The target is PTS Fru IIA from Lactobacillus.

Target sequence: MINTDIVFLDLNLKTKKEIIDFLIKKLKEHNYLNSSSKDFKNKILIRENEVTTYMGNSIAIPHAKSSDVKKPFITFLRLQKPLEWNKDTKSWVNMIFMLGVPNKKSDIHLKVLSSLAKKLINKEILNALAKTKSESEVIKILDEKG

Starting minibinder sequence: MSAEQLRQMMKDTAEQMKKSGNEEARIAGQIFMVLFDLFSDDDDDEETLKKLLKLLRLLFSVAKKNQ

This is the structural model for those sequences.
Amino acid sequence: MINTDIVFLDLNLKTKKEIIDFLIKKLKEHNYLNSSSKDFKNKILIRENEVTTYMGNSIAIPHAKSSDVKKPFITFLRLQKPLEWNKDTKSWVNMIFMLGVPNKKSDIHLKVLSSLAKKLINKEILNALAKTKSESEVIKILDEKG
Amino acid sequence: MSAEQLRQMMKDTAEQMKKSGNEEARIAGQIFMVLFDLFSDDDDDEETLKKLLKLLRLLFSVAKKNQ
């Protein structure tokens, strides 16, 4: 679900819109999303506007289930400088996980995402993700063994 | 309990966790709702709902231990 081609370290992006647009562009380039990504982007924005995906621990998790998702994915994006995810809420983030799944469910997807969830509660793992200098180390930290 | 009642109970529990005085419980509630958004459907069978409930209990247990 996560590969080095969708791991991005120390980017200089300054708005939520820039982050979402950048990630969608990369997901299309690497065949995670259909060439039309409008349903996926719309569902990301709708969900974000209903209730923030700021999680705490400097993380946001924009996510959607969409027919535009060709294969399930977890992206990881770390920012050079923290961004306030929601204006005037002190929702500072430096790491973004964007999640996408196709409309058809899979037990494998639930197991992988459940393992990610346990890691995101763990501050030692989050500290390692904040300090790592290579995309391959991000994958090792997040690796889900079957 | 109906499937809809069980889904609503899980959402209500996660919302209560998000209001906890315990930071790890708040984060666990937020994470559960992400997974619920991705995997729950109106047509979920009993097996799927049991897996989501087990996940909710697991995340709460992990958050409690990290206190």

All structures and binding effects described here are computed predictions, not experimental measurements.

The first mutant carries L35V, in the binder's second helix, and is predicted to bind more strongly than the starting design. Leucine and valine both rest against the target's L113, so the contact stays hydrophobic while the side chain shortens. The smaller residue may let its neighbors settle: binder L38 now reaches L113, and F39 meets the target's S106. Binder E24 also trades its contact with target I121 for a salt bridge to K123. This mutant becomes the incumbent, the best design so far.

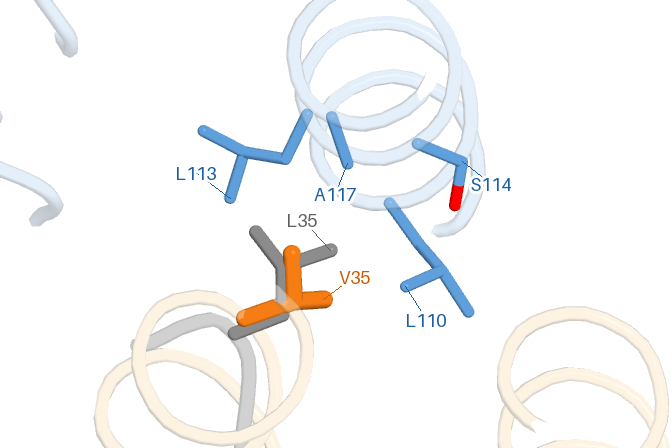
L35V is shown near target L110, L113, S114 and A117, with the old side chain gray, the new one orange and target residues blue. Dashes in these pictures mark polar contacts in a single prediction; a bond that most other predictions lack is treated as absent in the text.

With F60E, in the third helix, the modelled complex seems just as tightly bound. Neither side chain makes lasting contact with the target, which probably explains why such a drastic change in chemistry matters so little. The incumbent stays.

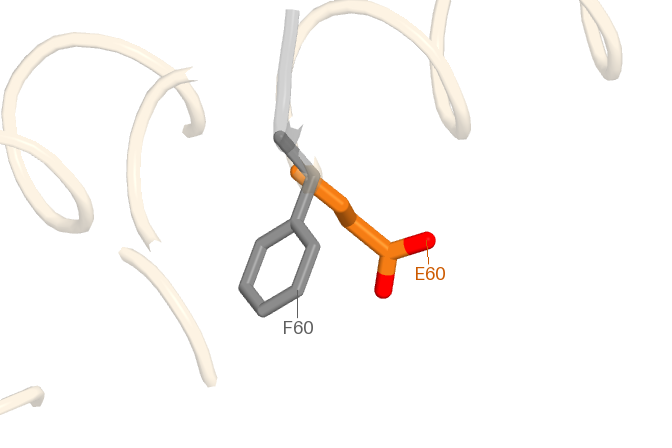
F60E is shown with no target residue near enough to draw.

The binder bearing L59A is predicted to stick to the target less well than the incumbent. From the third helix, leucine reaches the target's A117, K118 and I121, whereas alanine holds none of them. Binder I31 also loses I121, and the E24 salt bridge opens. The bulk of leucine appears necessary to fill this largely nonpolar patch, and L59 is retained.

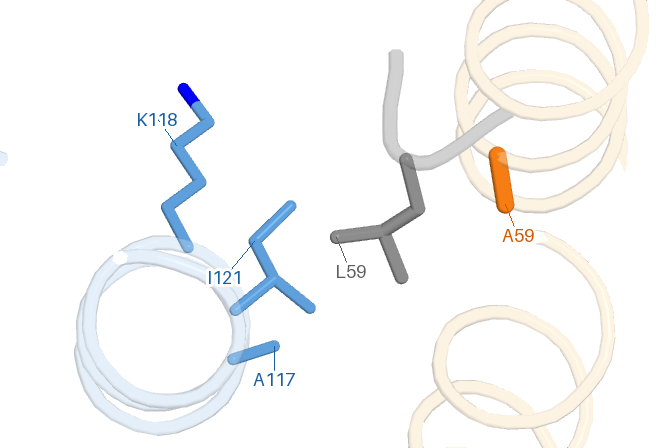
L59A is shown beside target A117, K118 and I121.

The predicted binding call for V34A, K51R and L59K together is a large loss. In the second helix, alanine 34 keeps the target's I61 but gives up H63. In the third, arginine 51 loses lysine's salt bridge to target D107 and its contact with L110, while lysine 59 retains only I121. The whole binder shifts on the target. Trimming a hydrophobic side chain and putting charge on a nonpolar patch are both plausible costs, but the blame cannot be divided. None of the replacements is kept.

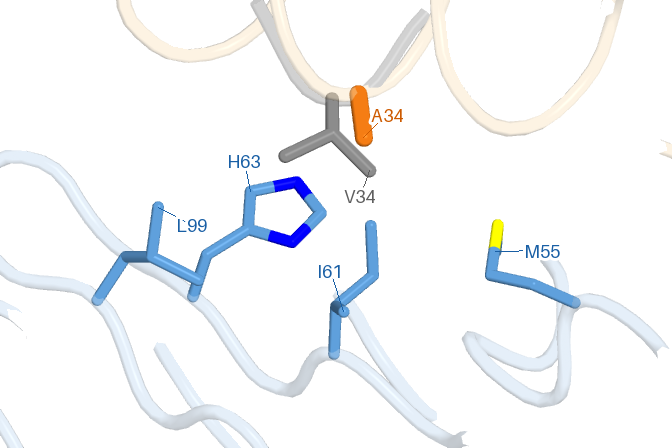
V34A is shown among target M55, I61, H63 and L99.

The sequence containing D44P, in the loop between the second and third helices, binds with about the same computed tightness. Proline cannot form the aspartate's salt bridge to target K105. That pairing seems dispensable, perhaps because binder D41 also engages the lysine. The incumbent is unchanged.

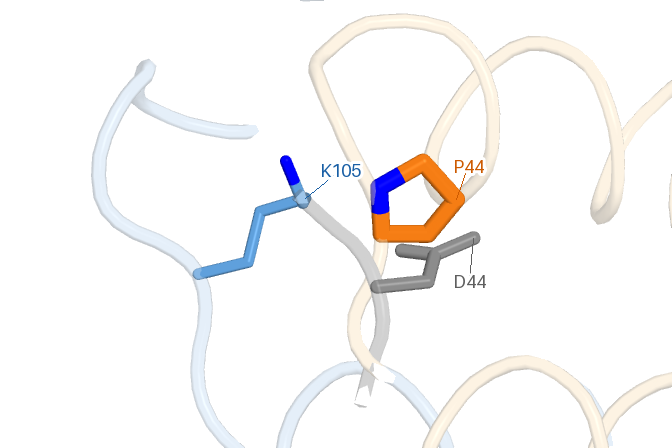
D44P is shown beside target K105.

Given L55Y, in the third helix, the mutant is expected to fall short of the incumbent in binding. Tyrosine keeps leucine's contact with target S114 and adds A117. However, binder E24 loses target K123 and binder F39 loses target H109. The larger ring may disturb how the helices sit, so an added contact need not be an improvement. L55 stays.

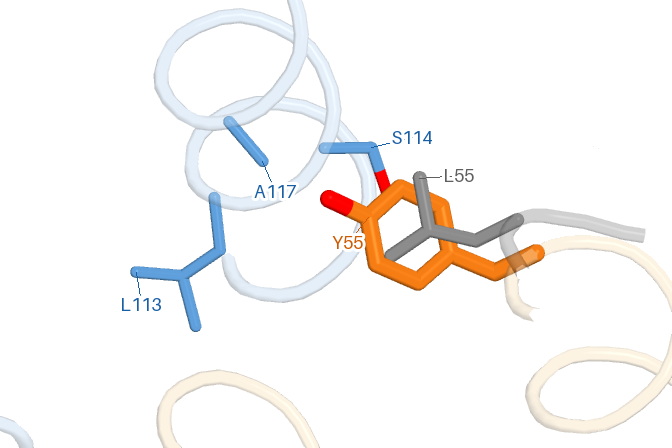
L55Y is shown near target L113, S114 and A117.

The mutant combining I27V, S40D and V62L is predicted to bind about as strongly as the incumbent. Valine 27, in the second helix, keeps target M55 but loses G56 and N57. In the loop, where serine only grazes target K65, aspartate 40 makes a backbone hydrogen bond to it, although binder D41 loses its salt bridge to that lysine. Leucine 62, in the third helix, adds target K118 to the existing I121 contact. These gains and losses may cancel, and the set is not adopted.

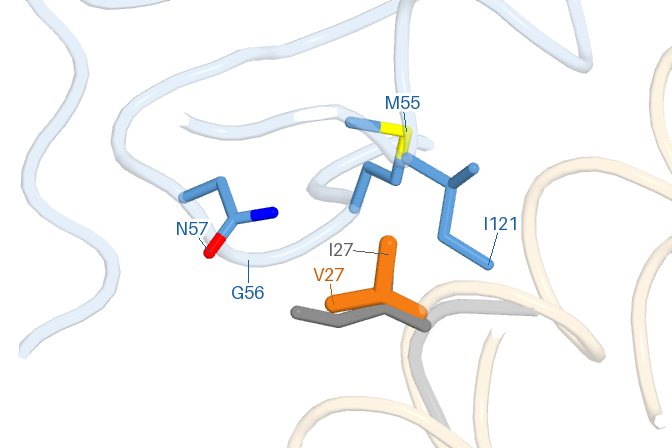
I27V is shown near target M55, G56, N57 and I121.

With D37E, L52D and N66F, the modelled complex seems more loosely bound. Glutamate 37, in the second helix, preserves the salt bridge to target R47 and the hydrogen bond to H63, but now lies against R47 instead of H63. In the third helix, aspartate 52 gives up a faint contact with target L110, and phenylalanine 66 settles on I121, which asparagine scarcely reaches. Binder I31 loses I121, and the E24 bridge breaks. Charge in place of leucine could unsettle the helix, but no single cause is isolated. The incumbent stands.

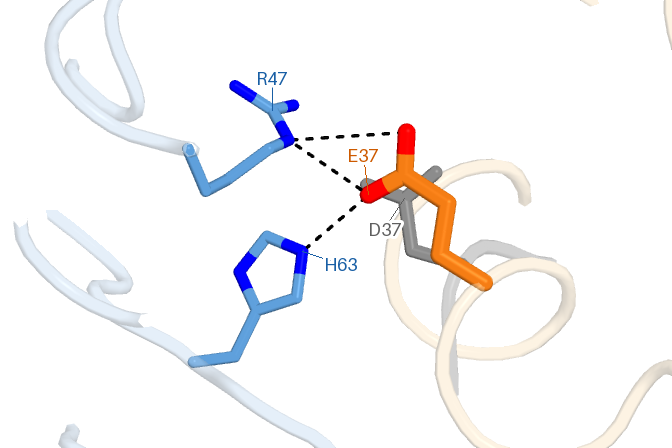
D37E is shown beside target R47 and H63.

The binder bearing A28M, D37Q and D41K is predicted to adhere less well than the incumbent. Methionine 28 extends from the second helix to target A117 and I121, while binder I31 loses L120 and I121 and the E24 bridge opens. Glutamine 37 hydrogen-bonds to target R47 and H63 but cannot form a salt bridge. In the loop, lysine 41 forfeits the aspartate's bridges to target K65 and K105. Reversing the charge beside these lysines is a likely cost, though crowding by methionine may contribute. All are discarded.

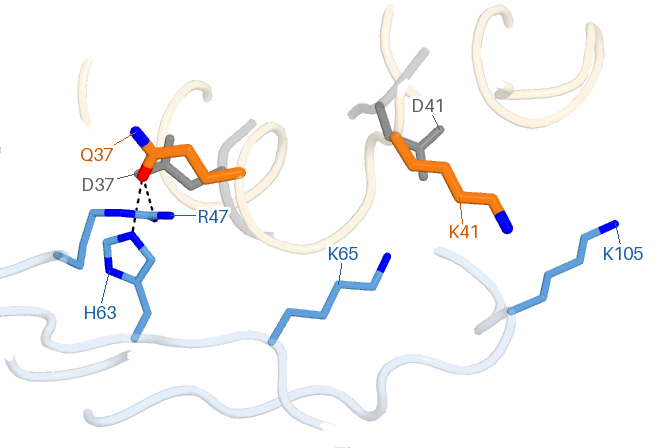
D37Q and D41K are shown with target R47, H63, K65 and K105.

For E24D, in the second helix, the predicted binding call is essentially no change. The shorter acid still pairs with target K123, so either length seems to serve. Binder D41 loses its bridge to target K65 without evident penalty. E24 remains.

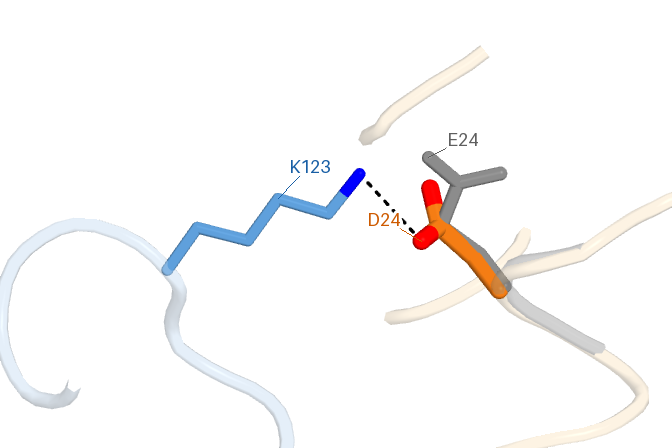
E24D is shown beside target K123.

The sequence containing D37S is computed to bind about as tightly as the incumbent. Serine gives up the salt bridge to target R47 but keeps the hydrogen bond to H63, and binder L38 gains a backbone hydrogen bond to target K65. A small polar group therefore appears sufficient, which suggests that lost charge at 37 does not by itself explain the earlier mutant containing D37Q. The incumbent keeps D37.

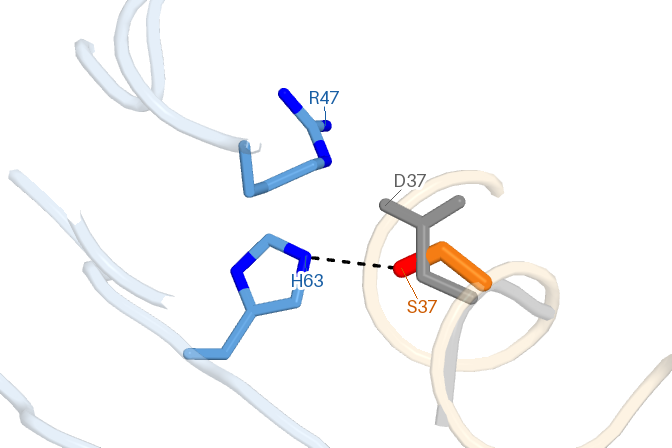
D37S is shown beside target R47 and H63.

Given L55F, the mutant is expected to trail the incumbent in binding. Like tyrosine, phenylalanine touches target S114 and A117, and the E24 bridge to target K123 again disappears. Since phenylalanine has no hydroxyl, the shared problem is probably the size or shape of the ring. Leucine is retained.

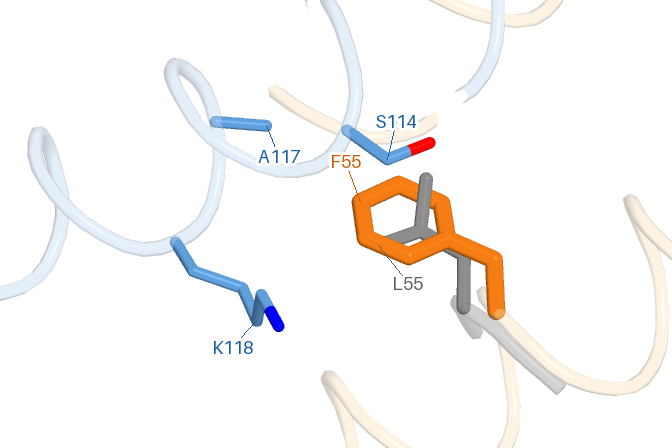
L55F is shown near target S114, A117 and K118.

The Q30R mutant, altered in the second helix, is predicted to bind more strongly than the incumbent. Both side chains lie against target M55, but the hydrogen bond moves from the backbone of Y54 to that of M55. Arginine's long chain and hydrogen-bond donors plausibly suit this target loop, even without an acidic partner. This mutant is the new incumbent.

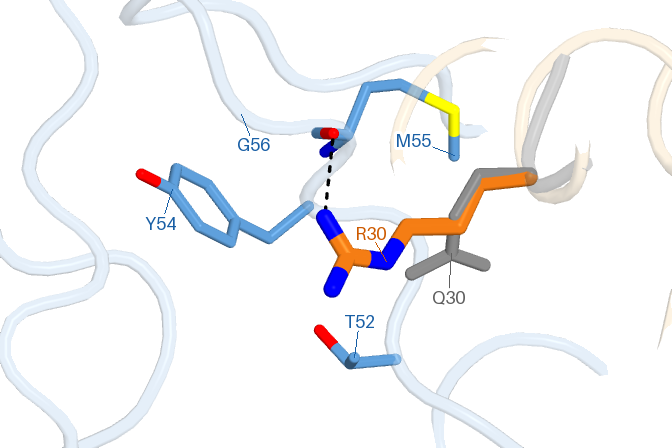
Q30R is shown near target T52, Y54, M55 and G56.

With L58Q, V62L and N66E, all in the third helix, the modelled complex seems more tightly bound. Glutamine 58 keeps leucine's contact with target K118 and adds a hydrogen bond. Position 62 moves from target I121 to K118, and glutamate 66 comes to rest on I121. Farther away, binder F39 gains target V101 and a backbone hydrogen bond to K105, while V35 and L38 lose L113 and I31 loses I121. Meeting both the hydrocarbon stem and the polar tip of K118 may help, but credit belongs to the set, which is carried forward.

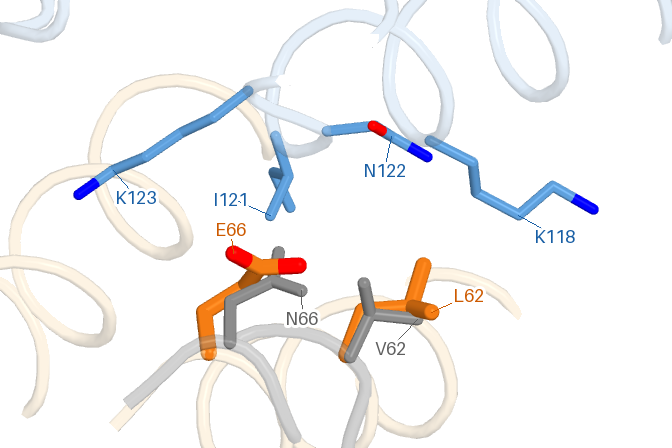
N66E and V62L are shown near target K118, I121, N122 and K123.

The binder bearing A28I is predicted to hold the target less well than the incumbent. Isoleucine, like alanine, only brushes target I121, so the local contacts do not explain the result. Elsewhere, binder E24, I27 and F39 lose target K123, N57 and V101, respectively. Extra bulk may displace the second helix, as it may with methionine here. A28 stays.

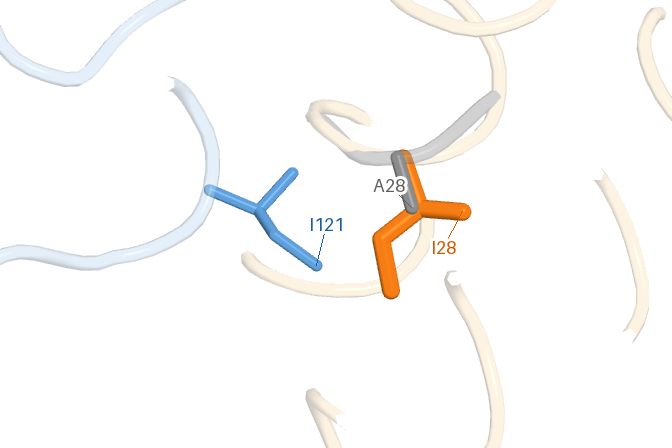
A28I is shown beside target I121.

For T48R, in the third helix, the predicted binding call is about even. Threonine has no stable partner, whereas arginine forms a salt bridge to target D107. It also lies against the like-charged K105, and binder F39 loses its backbone hydrogen bond to that lysine. Attraction and repulsion may offset each other, and the replacement is not adopted.

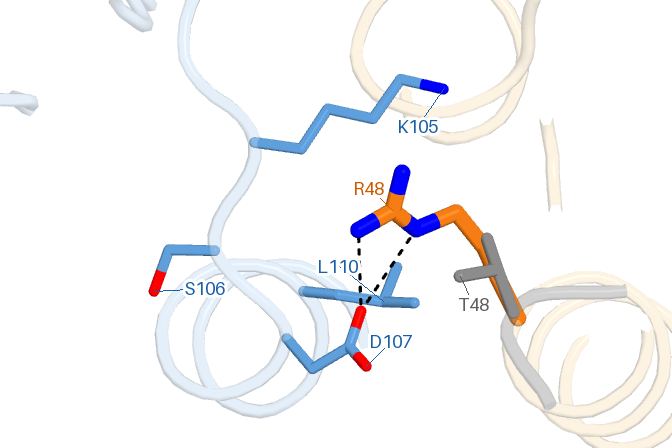
T48R is shown near target K105, S106, D107 and L110.

The best design overall carries L35V, Q30R, L58Q, V62L and N66E. It is predicted to bind far better than the starting design, with a confidently modelled interface.

Final sequence: MSAEQLRQMMKDTAEQMKKSGNEEARIAGRIFMVVFDLFSDDDDDEETLKKLLKLLRQLFSLAKKEQ

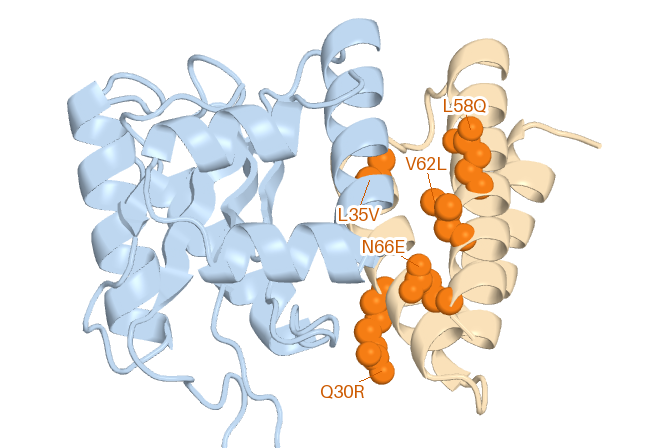
The final complex is shown with the target pale blue, the binder pale orange and the side chains that differ from the start as orange spheres.

Against this target, the predictions favor a hydrophobic center with closely matched side-chain sizes. Binder I31, V34, L38 and F39 cover the target surface that includes M55, I61, L99, V101, L110, L113 and L120, though their individual contributions are not isolated. Leucine at 59 suits target A117, K118 and I121. Valine is preferred to leucine at 35, leucine to an aromatic ring at 55, and alanine to isoleucine at 28.

Around that center, the predictions favor arginine at 30 for the target's M55 backbone, and Q58, L62 and E66 together along K118 and I121. They support keeping an acid at 24 for target K123, since that bridge is absent from most of the weaker mutants, and a hydrogen-bonding group at 37 for target H63. D41 and K51 are sensible to retain, although they change only within combinations, while positions 44, 48 and 60 tolerate the replacements tried. The changes to avoid are shrinking 59, enlarging 28, placing a ring at 55 and, more tentatively, putting positive charge near the target's K65 and K105.